Designing a minibinder against a mycobacterial toxin-antitoxin protein

The target was a protein from a toxin-antitoxin system of the Mycobacteriaceae, or possibly a single domain of it, and the starting design was a helical minibinder of 91 residues.

Target sequence: MPQPHKGDRHKIPVRPVDRVYRKLEEMRIEAGVSSMSQYMSDVLAIWAGMPELARELNQEVLQISA

Starting design: SKKEEALMEKLATRIEEIIANGSPDEPEAIANRIVSLFKKYGASASLVLMLGMIAIATIGEHFGPRISPDDMRIATRLLRDYYLEVAAREQ

The two are predicted to dock like this:
């Protein structure tokens, strides 16, 4: 079983104001992703061009697919 | 930080205004205005990601069936491309 790697990775601090957070939560629920942490991680992977790393989010939902 | 939170509020409001004043037939113009806004205020990659994805959702909600899926993809690609540019510079 591979170990999670956390070596030289930085956690980008995300402290959205309430209305931004509420909008993101609405979008997460609509996409069917189980947590905000997973949702933001999946979006980051897809936007970074590594959609295979997204666990719950389909890149067609993000309007990126060809 | 409190400075980043205040910027987030300002940018979110300005993005809503850009979308409300935009045309569903001109997705490039909408996305380019949002990118220009991010550039003007030096938005970080994390802000561009969060507000960019919200902007795409807002465009779709605001225009509804008046904006085509292809036009949605055009706007998304421009915002994503800018995200990638900013993220590369921060590394």
């Amino acid at each position: 079983m591979p170990q999670p790697h956390k070596g030289d990775r930085h956690k980008i601090p995300v402290r959205p104001v309430d209305r931004v957070y509420r909008k993101l939560e609405e979008m997460r629920i609509e996409a069917g992703v189980s947590s905000m942490s997973q949702y933001m991680s999946d979006v980051l992977a897809i936007w970074a061009g590594m959609p295979e790393l997204a666990r719950e989010l389909n890149q067609e939902v993000l309007q990126i697919s060809a | 930080s409190k400075k980043e939170e205040a910027l987030m509020e300002k940018l979110a409001t300005r993005i809503e205004e850009i979308i409300a004043n935009g045309s569903p037939d001109e997705p490039e113009a909408i996305a380019n205005r949002i990118v220009s806004l991010f550039k003007k205020y030096g938005a970080s990659a994390s802000l561009v990601l969060m507000l960019g994805m919200i902007a795409i959702a807002t465009i779709g909600e605001h225009f509804g069936p008046r904006i085509s899926p292809d036009d949605m993809r055009i706007a998304t690609r421009l915002l994503r491309d800018y995200y990638l540019e900013v993220a590369a510079r921060e590394q």

All structures and binding effects described here were predicted by computation, and none was measured in an experiment.

The starting design met the target with three helices. On helix 1, Glu5, Met8 and Glu9 lay against target Val17, while Glu9, Thr13 and Glu16 made polar contacts with target Arg19. Helix 3 spread Leu49, Met50, Leu51, Met53, Ile54 and Ala57 over a largely hydrophobic target surface that included Val20, Leu24 and Met27, and its Glu61 paired with target Lys23. On helix 4, Arg80, Tyr83 and Leu84 gathered around target Trp47 and Ala48, and Met72 and Thr76 touched the target's tail at Gln63 and Ile64.

At each step, a script made one or two substitutions in the working design, meaning the best binder found up to that point.

Step 1. The substitution p.Glu16Asp left predicted affinity about where it was. Glu16, on binder helix 1, had formed a salt bridge with target Arg19, whereas aspartate, one carbon shorter, hardly reached it. A direct bridge from this position therefore seemed dispensable, at least while the negative charge remained. The working design kept Glu16.

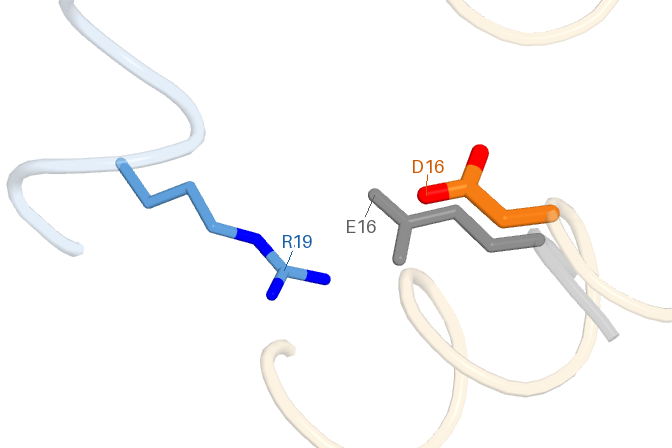
The site of p.Glu16Asp beside target Arg19, with the old side chain in gray, the new one in orange and the target in blue. In every panel, a dashed line is a polar contact in that particular model; some don't hold up in repeat predictions, and the text doesn't count them.

Step 2. One turn back along the helix, p.Thr13Asp was neutral by the score. A hydrogen bond to target Arg19 became a salt bridge, and binder Met53 picked up a contact with target Trp47. The added attraction may have been offset by the cost of drawing a charged group out of water. Thr13 stayed.

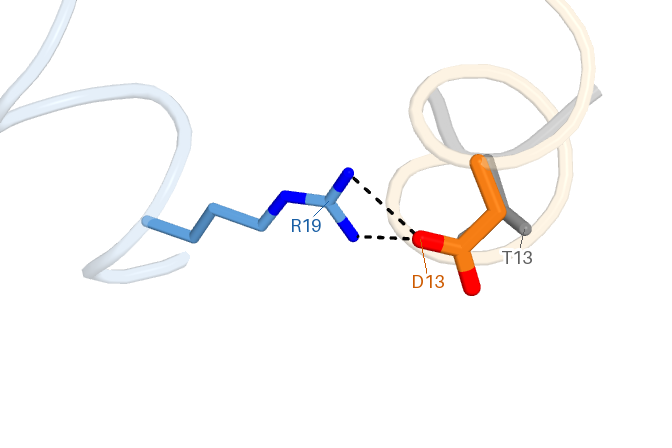
Binder substitution p.Thr13Asp with target Arg19.

Step 3. With p.Leu51Asn, predicted affinity decreased sharply. Leu51 on helix 3 had rested against target Val20, and the variant could not be placed on the target with confidence. Asparagine is close to leucine in size, but its amide needs hydrogen-bond partners that a valine side chain cannot supply, which probably explained the loss. The substitution was dropped.

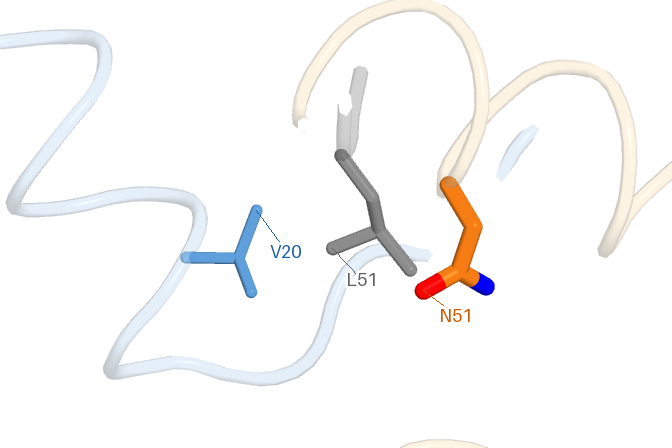
A close view of p.Leu51Asn and target Val20.

Step 4. The pair p.Met50Phe + p.Arg80Phe was predicted to destabilize the complex severely and was discarded. Binder Met50 had fitted among target Val14, Pro16 and Leu24, while Arg80 had lain against target Trp47 and hydrogen-bonded to its backbone. No reliable arrangement emerged for the variant. A rigid ring may have fitted poorly where methionine could flex, and phenylalanine could not replace arginine's hydrogen bond, but the two effects could not be separated.

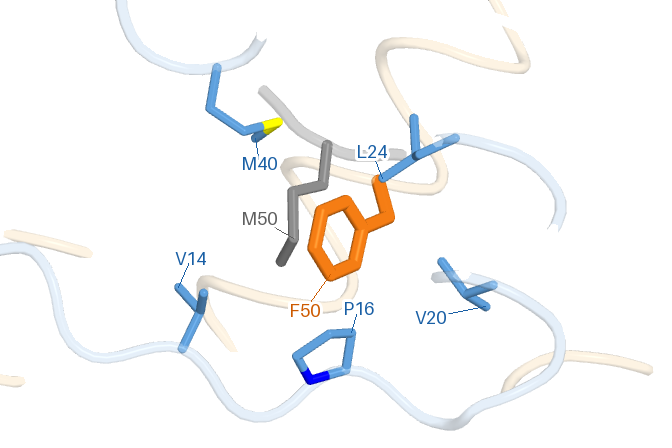
The p.Met50Phe site among target Val14, Pro16, Val20, Leu24 and Met40.

Step 5. Next came p.Glu9Gln, which was predicted to impair binding. Glutamine preserved this helix 1 position's contact with target Val17 but lost the salt bridge to target Arg19. Because the two side chains have nearly the same shape, the result pointed to charge as the useful feature. Glu9 was retained.

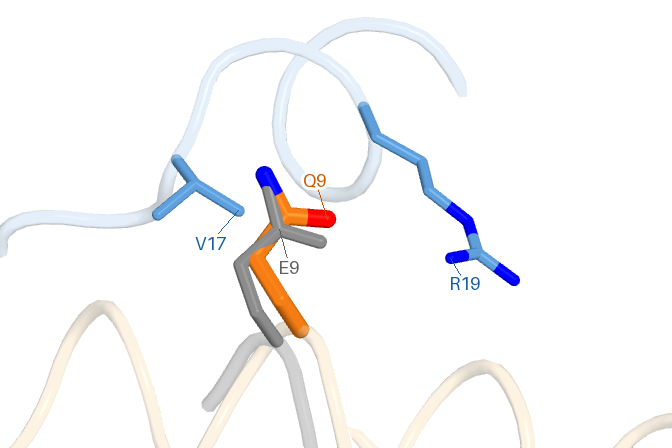
Binder substitution p.Glu9Gln beside target Val17 and Arg19.

Step 6. On helix 3, p.Gly60Arg was predicted to improve binding and entered the working design. Glycine had made no lasting contact with the target, and the long arginine only grazed target Gln63. So light a touch did not readily explain the gain. Replacing a flexible glycine may also have steadied the helix that carried much of the hydrophobic interface.

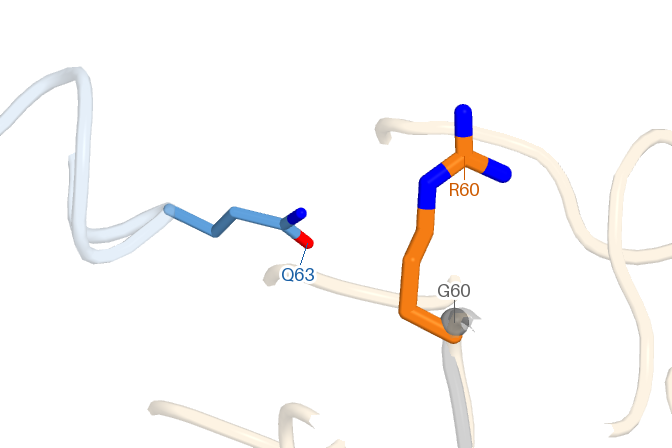
The p.Gly60Arg site with target Gln63.

Step 7. The combination p.Glu9Trp + p.Met53Val was far inferior by the score and was set aside. In the working design, Glu9 held target Arg19 through packing, a salt bridge and a backbone hydrogen bond, and Met53 reached among target Leu24, Met27, Tyr39, Met40 and Val43. The variant had no dependable binding geometry. Tryptophan removed the charge implicated in step 5, and the short, branched valine probably left the pocket underfilled, so either could have contributed.

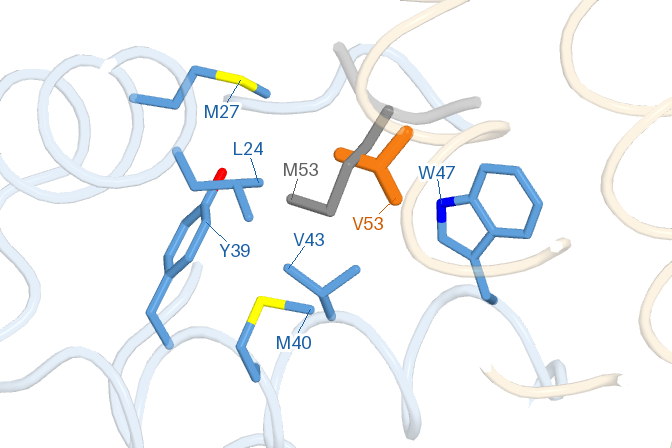
The p.Met53Val site with target Leu24, Met27, Tyr39, Met40, Val43 and Trp47.

Step 8. The substitution p.Pro27Ala made no appreciable difference to predicted binding. Position 27 lay on binder helix 2, where neither residue engaged the target. A contact appeared elsewhere, between binder Ser46 and target Val14, but brought no evident benefit, and the proline remained.

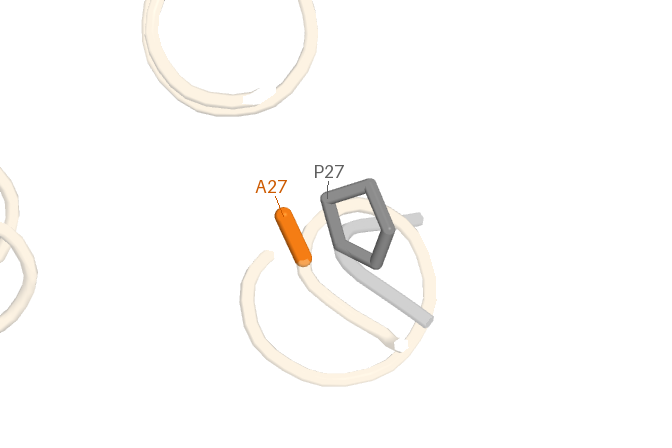
The p.Pro27Ala site, with no target residue near enough to be drawn.

Step 9. On its own, p.Arg80Leu was expected to hurt binding badly. Arg80 on helix 4 had both leaned on target Trp47 and donated a hydrogen bond to its backbone, and the leucine variant gave no trustworthy model of the complex. Leucine offers hydrophobic surface but no side-chain donor, which suggested that this end of the target helix needed a polar partner. The working design was unchanged.

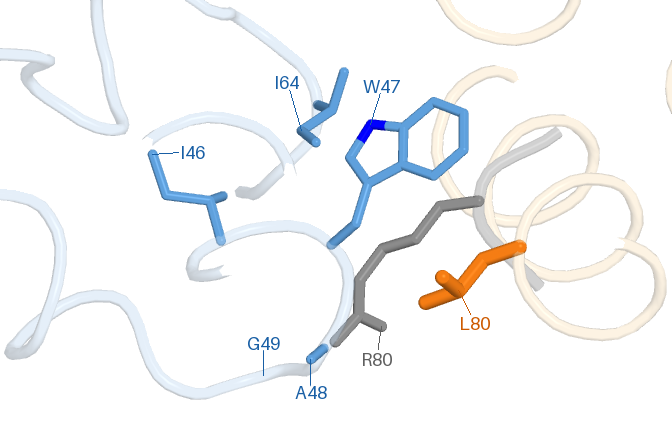
Binder substitution p.Arg80Leu near target Ile46, Trp47, Ala48, Gly49 and Ile64.

Step 10. With p.Ile54Tyr + p.Arg80Phe, predicted affinity decreased greatly, and neither substitution was kept. Binder Ile54 had sat among target Val20, Lys23 and Leu24; tyrosine gave up Leu24 and hydrogen-bonded to target Arg19. Phe80 touched target Leu44, Trp47 and Ala48 but lacked the backbone hydrogen bond. The binder shifted, gaining some helix 3 contacts while its Leu49 and Tyr83 left target Trp47 and its Glu5 left target Val17. One or both rings may have forced a poorer overall fit despite the new contacts.

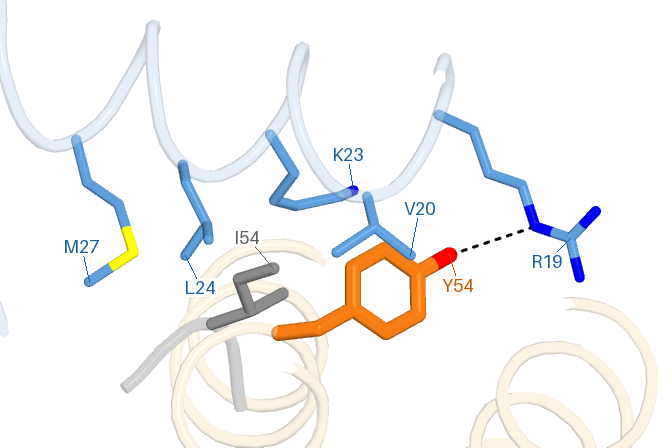
The p.Ile54Tyr site with target Arg19, Val20, Lys23, Leu24 and Met27.

Step 11. Together, p.Thr58Gln + p.Glu61Tyr were predicted to impair binding heavily and were not carried forward. Both helix 3 positions had faced target Lys23, with Thr58 brushing it and Glu61 forming a salt bridge. The variant's placement was too uncertain to read new contacts from. Loss of the charge pair was a plausible cause, though added bulk at either position could also have mattered.

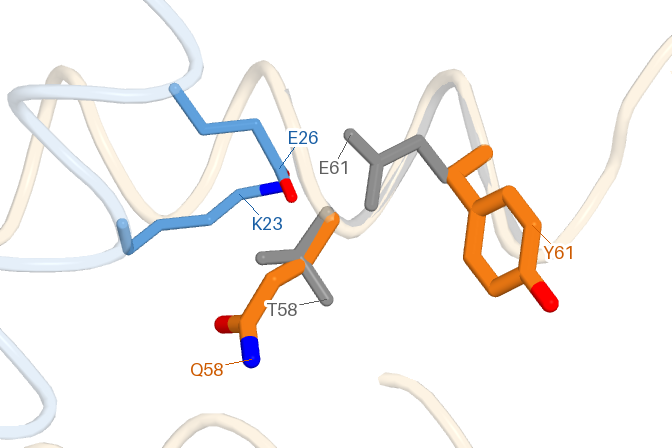
The variant p.Thr58Gln + p.Glu61Tyr laid onto the earlier design's pose, with target Lys23 and Glu26.

Step 12. The substitution p.Leu79Val was superior by the score and joined Arg60 in the working design. Both leucine and valine only skimmed target Trp47 from helix 4. The contacts changed elsewhere, as binder Leu49 reached target Met40 and binder Met53 reached Trp47. The smaller side chain perhaps let helix 3 settle more closely against the target.

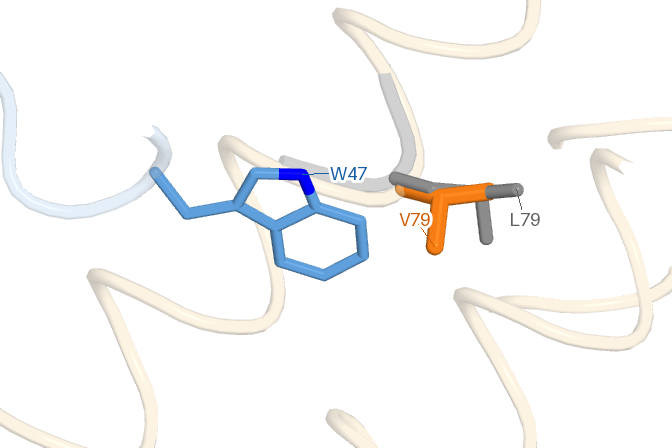
A close view of p.Leu79Val and target Trp47.

Step 13. After p.Ile30Thr, predicted affinity was essentially unchanged. As in step 8, the position lay on binder helix 2, and neither side chain made a persistent contact with the target, so there was probably little to gain or lose at the interface. Ile30 stayed.

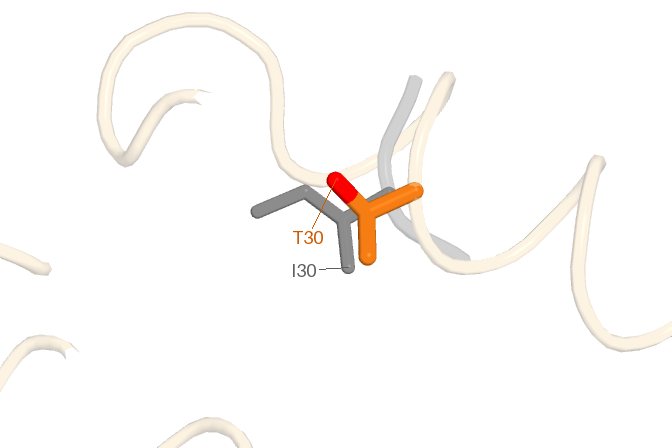
The p.Ile30Thr site, with no target residue within drawing range.

Step 14. On helix 4, p.Met72Asn was predicted to destabilize the complex. Methionine had lain against Gln63 in the target's tail, while the shorter, polar asparagine had no lasting target partner. Even this peripheral packing apparently contributed, and Met72 was retained.

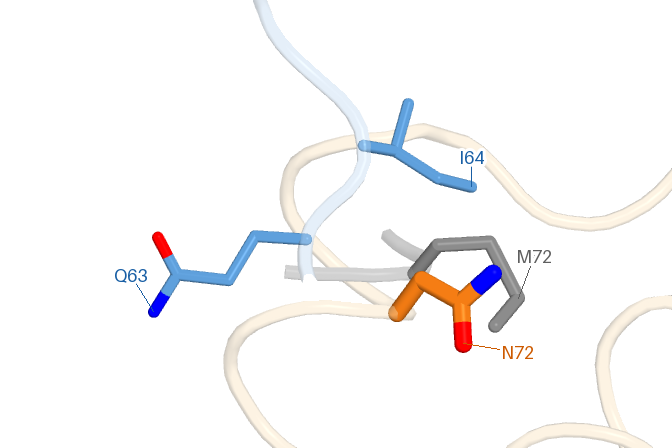
Binder substitution p.Met72Asn with target Gln63 and Ile64.

Step 15. The charge reversal p.Glu16Lys was expected to hurt binding a great deal and was rejected. By this stage binder Glu16 was only in marginal contact with target Arg19, and lysine did not engage the target, so lost contacts explained little. Since aspartate had been tolerated in step 1, the likelier problem was repulsion between the new positive charge and Arg19.

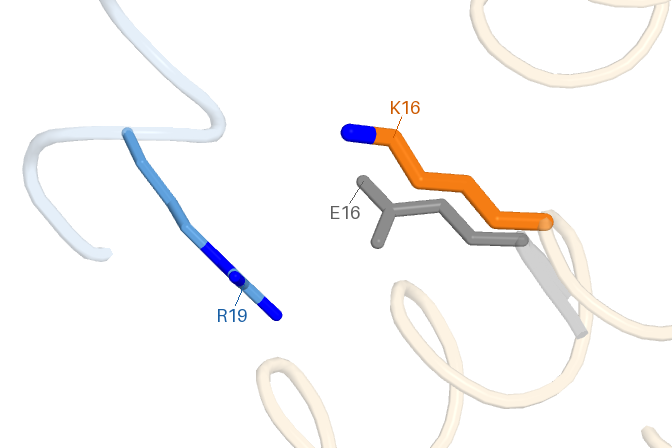
The p.Glu16Lys site with target Arg19.

Step 16. The variant p.Leu51Phe was inferior by the score, so Leu51 remained. The ring still touched target Val20, but binder Met8 moved from Val20 to target Val14, and the Leu49 and Met53 contacts gained in step 12 disappeared. Phenylalanine cost less than asparagine had, suggesting that the position needed a hydrophobic side chain first and a moderate size second.

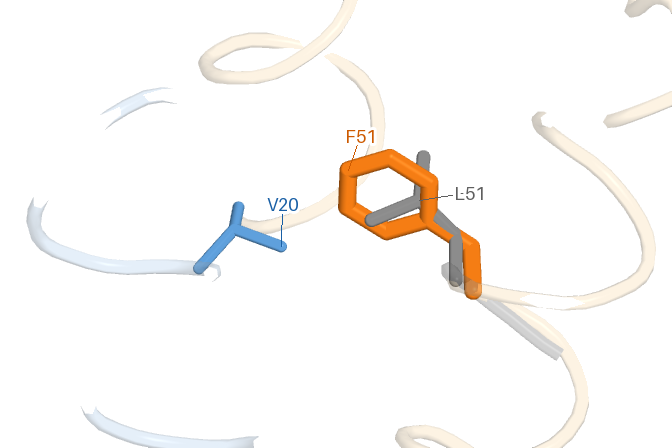
Binder substitution p.Leu51Phe beside target Val20.

Step 17. With p.Arg80Val + p.Leu84Arg, predicted affinity increased, and both substitutions were adopted. In the working design, Arg80 had been touching target Trp47 and Ile64 without its earlier hydrogen bond, and valine kept both contacts. Leu84 had rested on target Trp47 and Ala48; Arg84 stayed against Trp47 and hydrogen-bonded to the backbone of target Ile46 and Trp47. Binder Arg60 also gained a hydrogen bond to target Gln63. Backbone carbonyls at the end of a helix suit arginine, so Arg84 may have supplied what was missing in step 9, although neither substitution was tested alone.

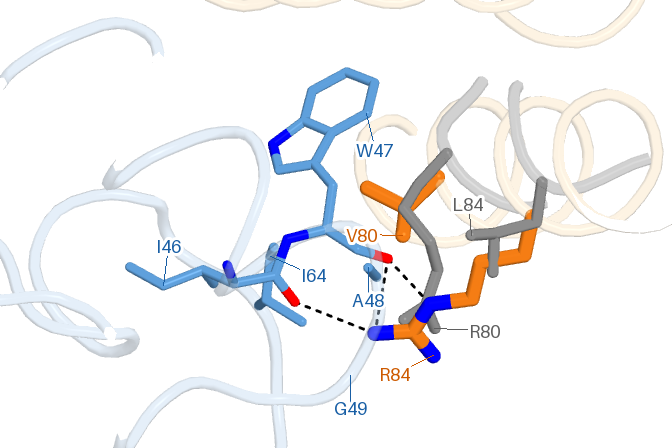
The pair p.Arg80Val + p.Leu84Arg with target Ile46, Trp47, Ala48, Gly49 and Ile64.

The best design overall carried p.Gly60Arg + p.Leu79Val + p.Arg80Val + p.Leu84Arg. It was far superior to the starting design by the score, and its interface was predicted with confidence.

Final design: SKKEEALMEKLATRIEEIIANGSPDEPEAIANRIVSLFKKYGASASLVLMLGMIAIATIREHFGPRISPDDMRIATRLVVDYYREVAAREQ

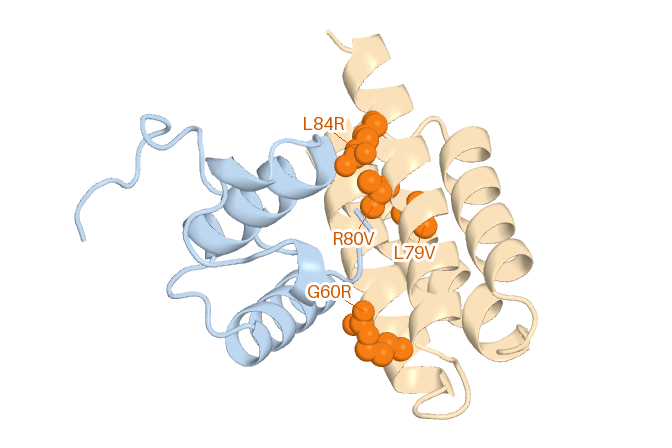
The whole final complex, with the target in pale blue, the binder in pale orange and the side chains that differ from the start as orange spheres.

The predictions favored a binder with a hydrophobic center and charged edges. At the center, binder Leu49, Met50, Met53, Ile54 and Ala57 covered the target surface from Val20 and Leu24 across to Trp47, and leucine suited position 51 better than a polar or aromatic residue. Facing target Arg19, they favored glutamate at binder position 9 and accepted threonine or aspartate at 13 and either acid at 16. Binder Glu61 supplied the matching charge for target Lys23.

Around target Trp47, the preferred arrangement had compact valines at binder positions 79 and 80, Tyr83 against the ring, and an arginine at 84 within reach of the backbone. Near the target's tail, arginine was favored at binder position 60 and methionine at 72, although Met72 no longer made a steady contact in the final model.

The predictions argued against a positive charge at binder position 16, a neutral amide at 9, and removing Arg80 without another donor nearby. Every variant that added an aromatic ring at the interface also fared worse, though most carried a second substitution. Helix 2 offered no gain at the two positions tried, and the favored design kept its aliphatic center intact while adding hydrogen bonds at the rim.